Recognition of a YmaF family protein by a helical minibinder

A tyrosine, set in a loop close to several prolines, marked the site studied on this YmaF family protein from Bacillota. Nearby lay the target's arginine-rich tail. All structures and binding outcomes described here were computed, not measured.

Target sequence: MEEIIMGKKYCEEKCQNPYYHVHSYAIYTQVDDCHRHIIRGVTSPAPDTPGHKHDFEGTTSCNEGHTHCYHGCTEKPKYMCNGHIHDFCGKTSCDEGHKHRYQGTTDRDRRSFCR

Starting minibinder, 89 residues: SRKELLKELLEAMIEAVYELAKKGPSVTKSEVYNALKGIFGRYYKAFEGMSDKEFFKVMGKFFNAIYKKAKKNPAALEVFALMMEASNQ

Backbone model:
């Protein structure tokens, strides 16, 4: 009984101050109109609570003389032993008569292990 | 007042992000941490008597506001990401 109560107390203390964090990402779009773009950036901040998501937005790399805008929301976290990642997908804006689908995964949550 | 101190604190944090962004890729996590420590040291009275729940809510609002200011400047966005890392100390 006390071990369960102590365990719950430790868990509540850990969850009482969930870390706000961000993720970096860098992926290629799918090829469309015989080219592709790079989608690179940092997500919006979010607390590390169950089921949290991040927003993302930006402008692609300039390829074939143009860029595309993108925005969206990630999927829920996929946890691993030392952090978590989020899948994301979407379509860019339509520019120069086309758009690009994209699908990828963020880097692990940006936390300091060294300080 | 607390409200005025919190506004000044947020403005100081945003200013620090842009000043540190001038260093470009050479900016370090330690430099960001030291800047934050100095800023919170100047504005500690804003947090006296504040519950952990209130503090968490205020910090969430601050981080979102800073992100909105930084998101269109890649150097500032990287400083903000380092700020998020440093704030989890």

That tyrosine was Tyr20. From the binder's third helix, Phe56 and Phe63 lay against it, Tyr67 covered target residues 43 to 45, and Lys71 paired with target Glu57. From the fourth helix, Met84 met target Tyr20 and Pro45, while Glu78 and Glu85 formed salt bridges with target Arg110. Each round mutated the working design, the best so far, and only improvements were kept.

In round 1, taking on Phe80→Asn and Asn88→Asp was predicted to impair binding severely. In the fourth helix, Phe80 had rested on target Pro45, and Asn88 had hydrogen-bonded to the backbone of target Tyr20. The variant could not be placed reliably, leaving the cause uncertain.

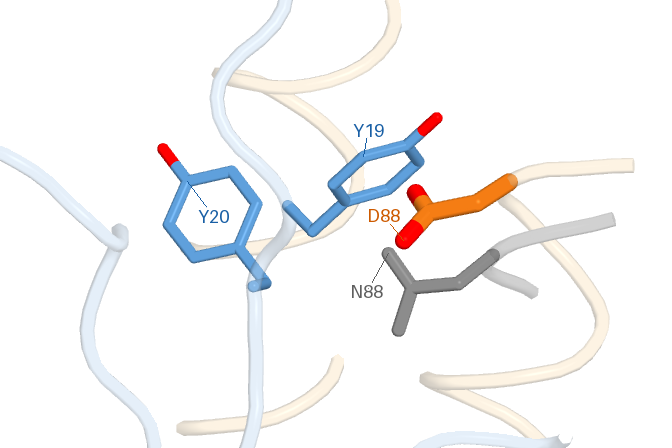
Asn88→Asp near target Tyr19 and Tyr20, overlaid on the earlier pose, with the old side chain gray, the new one orange and target residues blue. In every panel, a dashed line is a polar contact in that particular model; the discussion ignores those that don't recur across predictions.

With Phe56→Val and Phe80→Trp in round 2, predicted binding weakened sharply. Again no dependable pose emerged. Valine may have been too short to span target Pro18, Tyr20 and Pro47 as Phe56 had, or tryptophan too bulky beside target Pro45.

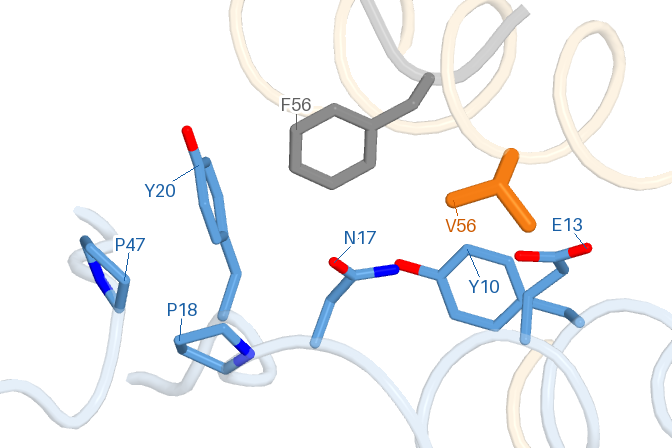
Phe56→Val with target Pro18, Tyr20 and Pro47.

The round 3 variant, Ala81→Gln with Glu85→Asp, was modelled as roughly equivalent to the working design and was not kept. Gln81 only grazed target Val42 and Arg110, but Asp85 preserved the salt bridge. In a shifted pose, binder Tyr67 gained hydrogen bonds to the target backbone, perhaps offsetting looser packing.

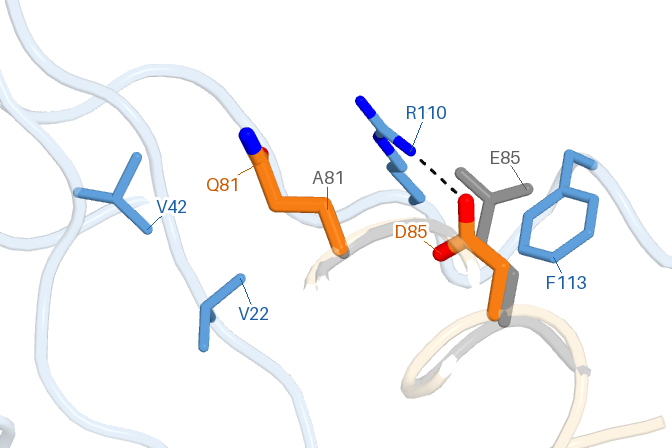
Ala81→Gln and Glu85→Asp with target Val22, Val42 and Arg110.

Carrying Phe56→Ile and Ala81→Val in round 4, the binder formed a weaker predicted interaction than the working design. Ile56 kept target Tyr20 but lost Pro18 and Pro47, and Val81 moved to target Val22 as the pose shifted. A branched chain probably covered the loops less well than a flat ring.

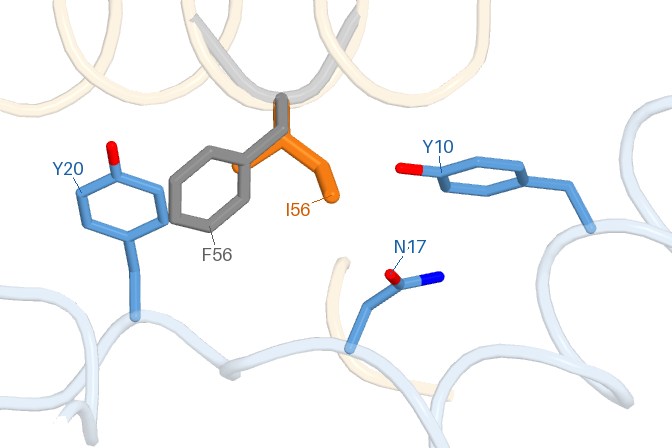
Phe56→Ile with target Asn17 and Tyr20.

Applied in round 5, Asp52→Arg and Glu85→Tyr disfavored computed binding. Arg52, at a previously unengaged third-helix position, merely brushed target Asn17. Tyr85 gave up the salt bridge to target Arg110 and the contact with Arg111, suggesting that a neutral ring was a poor substitute for a carboxylate.

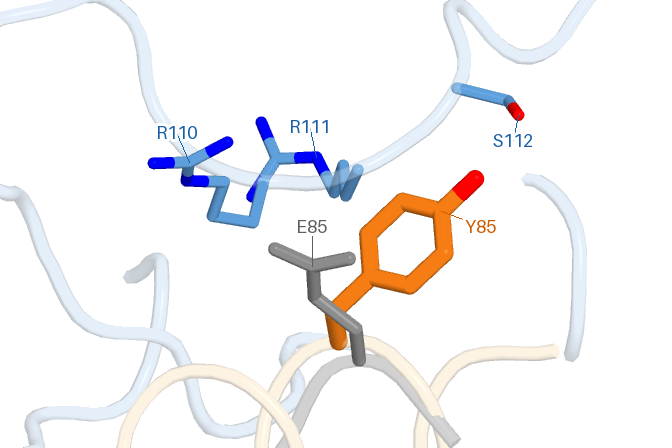
Glu85→Tyr with target Arg110, Arg111 and Ser112.

In round 6, adopting Phe63→Leu and Gln89→Arg was expected to impair binding. Leu63 still met target Tyr20 and Pro45, though without an aromatic face. The binder's terminal residue lost its hydrogen bond to target Arg115, plausibly because like charges repelled.

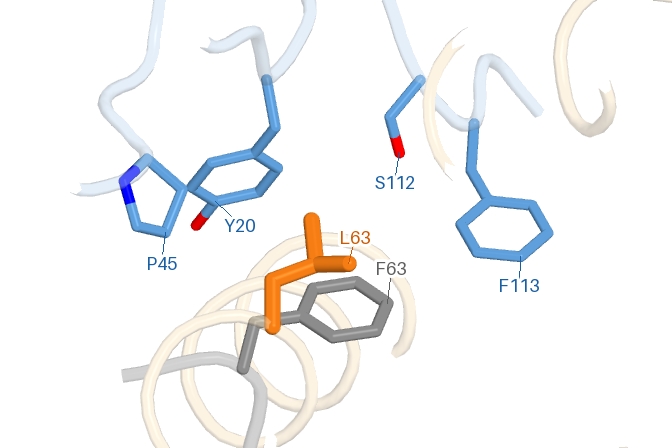
Phe63→Leu with target Tyr20 and Pro45.

With Phe56→Met and Lys71→Phe in round 7, modelled binding fell steeply and the pose moved. Met56, like isoleucine, held target Tyr20 but lost the prolines. Phe71 still touched target Glu57 but could not pair with its charge. Either loss could have contributed.

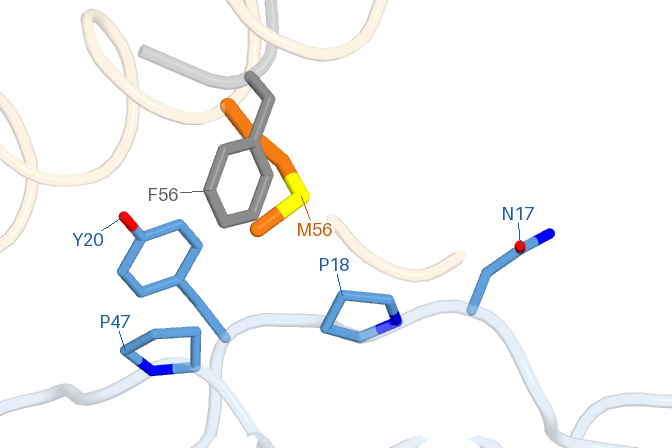
Phe56→Met with target Pro18, Tyr20 and Pro47.

The round 8 variant, Phe63→Val with Met84→Trp, behaved as a compromised binder in the prediction. Both positions kept their partners, and Trp84 also reached target residues 110 to 112. The binder shifted, however, and its Glu78 and Ala81 parted from target Arg110, which may have outweighed the added contact.

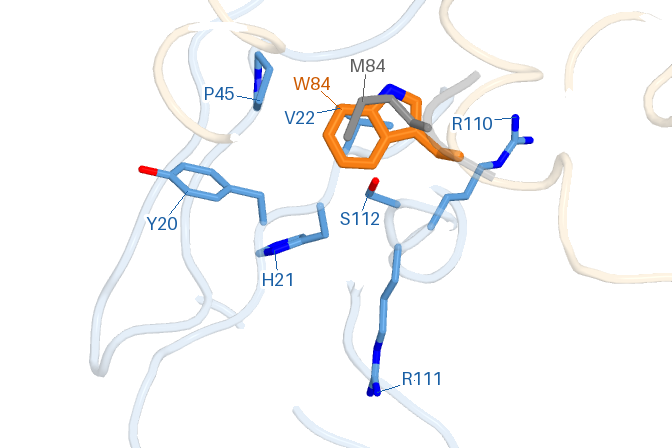
Met84→Trp with target Tyr20, Pro45 and Arg110.

Carrying Gly60→Leu and Glu85→Asp in round 9, the binder made a much weaker computed interaction. Leu60 pressed on target Tyr20 and Pro47 from the third helix, where glycine had scarcely made contact. Binder Met84 lost target Tyr20, and Glu78 lost its salt bridge. Since Asp85 kept its own bridge and had been tolerated in round 3, crowding by leucine seemed the likelier cause.

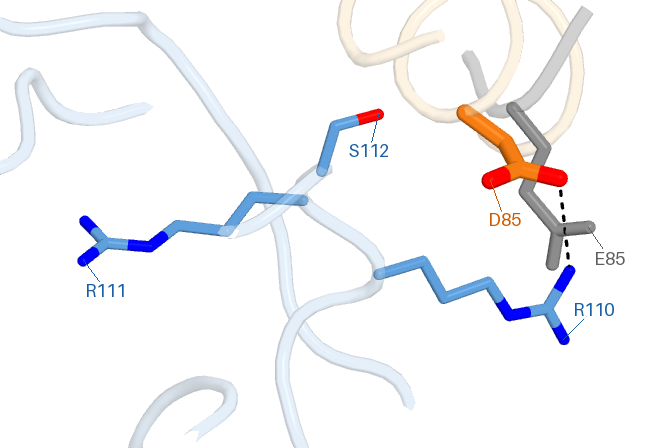
Glu85→Asp with target Arg110, Arg111 and Ser112.

Applied in round 10, Pro25→Glu and Lys29→Tyr favored predicted binding, and both entered the working design. Binder loop position 25 made no lasting contact before or after. In the second helix, Lys29 had hydrogen-bonded to target Ser112 and touched Arg115, whereas Tyr29 only skimmed Ser112. The contacts did not explain the gain.

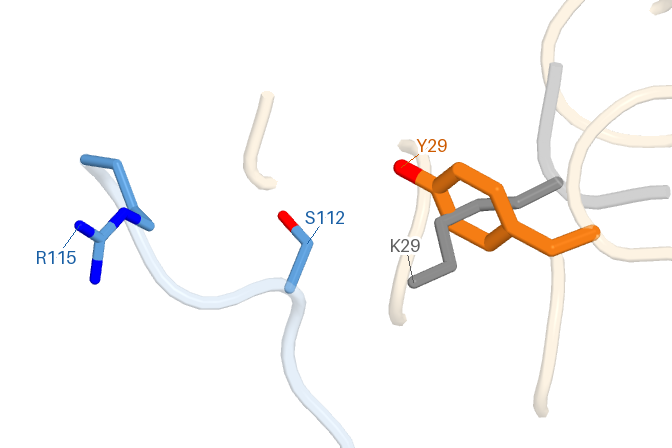
Lys29→Tyr with target Ser112 and Arg115.

In round 11, taking on Glu78→Arg and Asn88→Gln was predicted to impair binding greatly. Gln88 retained the asparagine's contacts and added a hydrogen bond to the backbone of target Arg110. Arg78 lost the salt bridge to that residue, making charge reversal the more plausible cause.

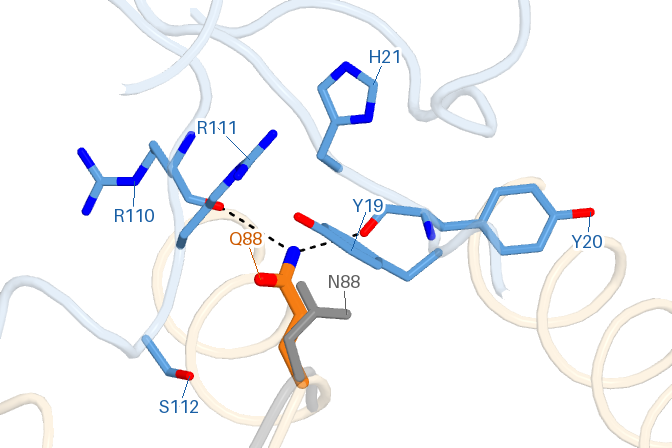
Asn88→Gln with target Tyr19, Tyr20 and Arg110.

With Tyr29→Pro and Phe56→Tyr in round 12, modelled binding improved, and both were carried forward. Pro29 had no stable partner. Tyr56 kept a ring against target Pro18 and Tyr20, reached Asn17, and hydrogen-bonded to the Pro18 backbone. The pose shifted, bringing binder Phe55 onto target Phe113 and binder Phe63 and Met84 onto target Ser112, while binder Asn88 left target Tyr19 and Tyr20. Either mutation could have promoted this fit.

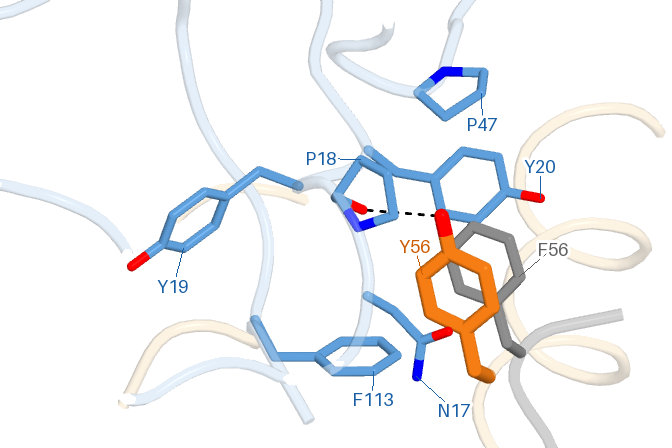
Phe56→Tyr with target Asn17, Pro18, Tyr20 and Phe113.

The round 13 variant, Tyr56→Phe with Glu78→Lys, was computed to be a badly compromised binder. The hydrogen bond to target Pro18 and position 78's salt bridge vanished, as did the recently gained packing on the target's tail. As in round 11, a positive charge appeared ill suited to the vicinity of target Arg110.

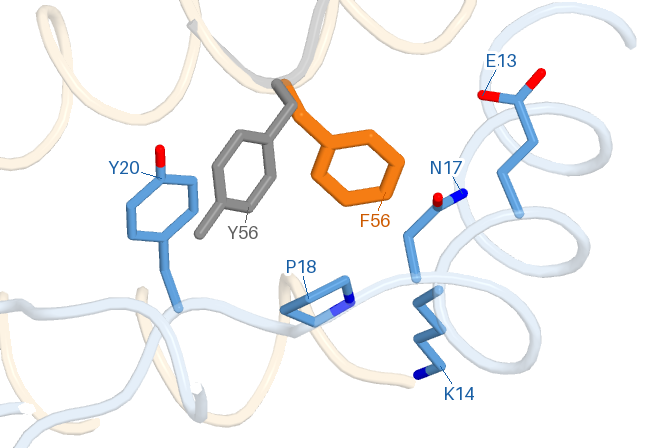
Tyr56→Phe with target Asn17, Pro18 and Tyr20.

Carrying Asp52→Asn and Tyr67→Phe in round 14, the binder formed a weaker predicted interaction. Phe67 covered the same target residues as tyrosine. Asp52 had come to lie against target Arg115, but Asn52 met target Lys9 instead, and packing on target Ser112 and Phe113 was rearranged or lost. The negative charge may have helped position the tail.

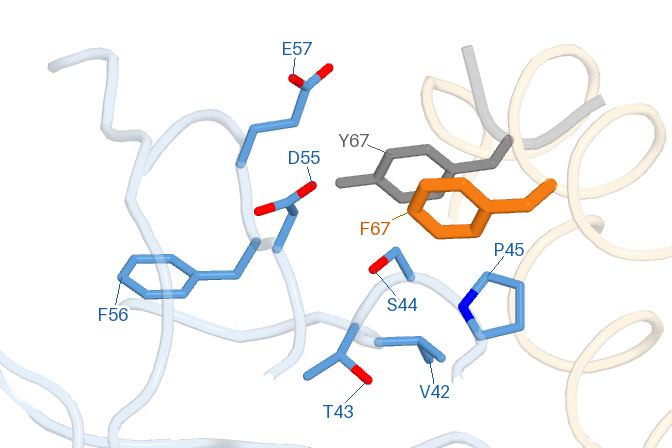
Tyr67→Phe with target Thr43, Ser44 and Pro45.

Applied in round 15, Tyr56→Phe and Glu78→Asp strongly disfavored modelled binding. Phe56 lacked the hydrogen bond to target Pro18, and the shorter Asp78 paired with target Arg40 instead of Arg110. Reach may therefore have mattered alongside charge, although the two effects could not be separated.

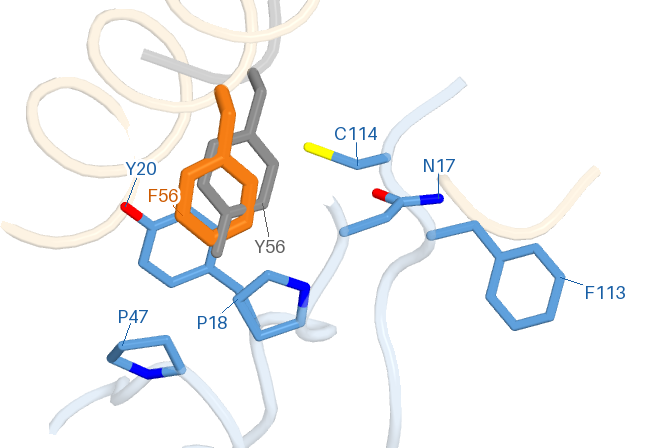
Tyr56→Phe with target Pro18, Tyr20 and Pro47.

In round 16, adopting Phe63→Asp and Ser87→Ile was expected to impair binding severely. Phe63 had nestled among target Tyr20, Pro45, Ser112 and Phe113, whereas Asp63 retained only Pro45. Position 87, in the fourth helix, moved from the edge of the tail to target Met6. Burying a carboxylate among rings was probably costly.

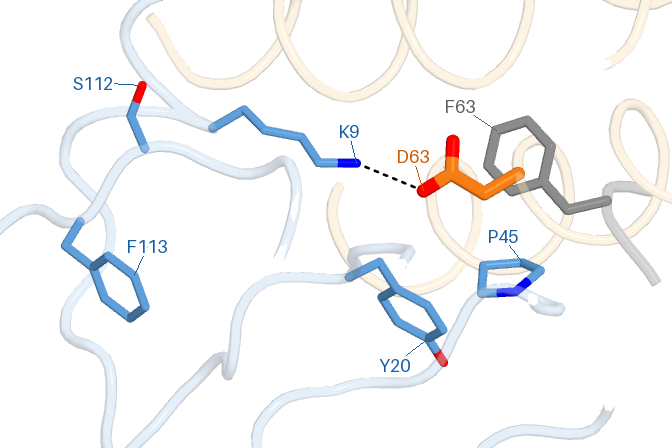
Phe63→Asp with target Tyr20, Pro45, Ser112 and Phe113.

With Tyr44→Lys and Asn64→Gln in round 17, predicted binding improved, and both were kept. Second-helix position 44 stayed out of the interface. Asn64 had hardly reached target Pro45, but glutamine, one methylene longer, lay against it and hydrogen-bonded to its backbone. Binder Ser87 also bonded to the backbone of target Phe113. These additions plausibly explained the gain.

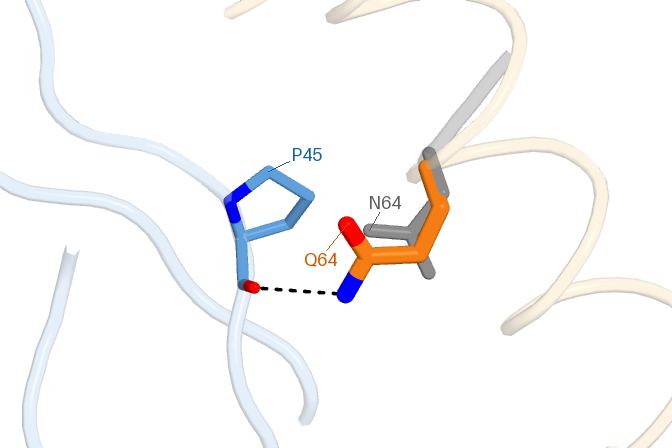
Asn64→Gln with target Pro45.

The round 18 variant, Ala81→Tyr with Asn88→Ile, was modelled as a much poorer binder. Tyr81 reached target Val22 and Ser24 and hydrogen-bonded to Arg110, while Ile88 exchanged target Ser112 and Phe113 for Arg111. In the altered pose, binder Tyr56 lost target Tyr20 and its bond to Pro18. Local gains had apparently disturbed the wider fit.

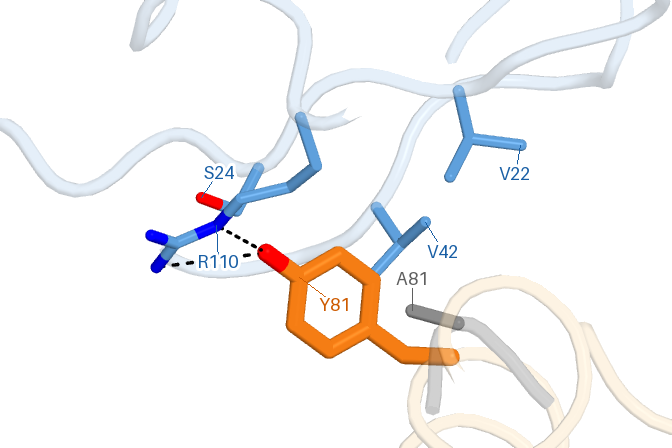
Ala81→Tyr with target Val22, Ser24, Val42 and Arg110.

The best design came from round 17 and was predicted to bind far better than the start. It carried Pro25→Glu, Lys29→Pro, Tyr44→Lys, Phe56→Tyr and Asn64→Gln.

Final sequence: SRKELLKELLEAMIEAVYELAKKGESVTPSEVYNALKGIFGRYKKAFEGMSDKEFYKVMGKFFQAIYKKAKKNPAALEVFALMMEASNQ

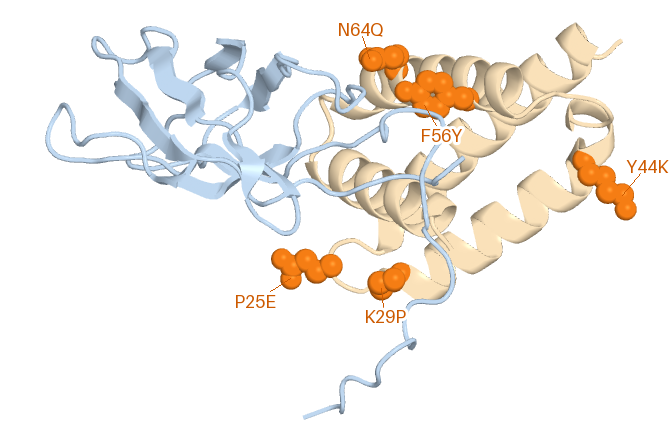
The final complex, with the target pale blue, the binder pale orange and side chains that differ from the start as orange spheres.

Because mutations came in pairs, preferences at single positions remained inferences. Around target Tyr20 and its neighboring prolines, the predictions favored aromatic binder residues at 56, 63, 67 and 80, with methionine at 84 and hydrogen bonds to the target backbone from Tyr56, Gln64 and Ser87. Binder Phe55 and Met59 extended this surface to target Phe113. Around it they favored complementary charges: binder Glu78 and an acid at 85 for target Arg110, binder Asp52 for target Arg115, and binder Lys71 for target Glu57. They disfavored designs that removed the rings at 56 or 63, reversed or shortened the acid at 78, or put large hydrophobic side chains in place of Gly60, Ala81 or Met84, even when that bulk made new contacts.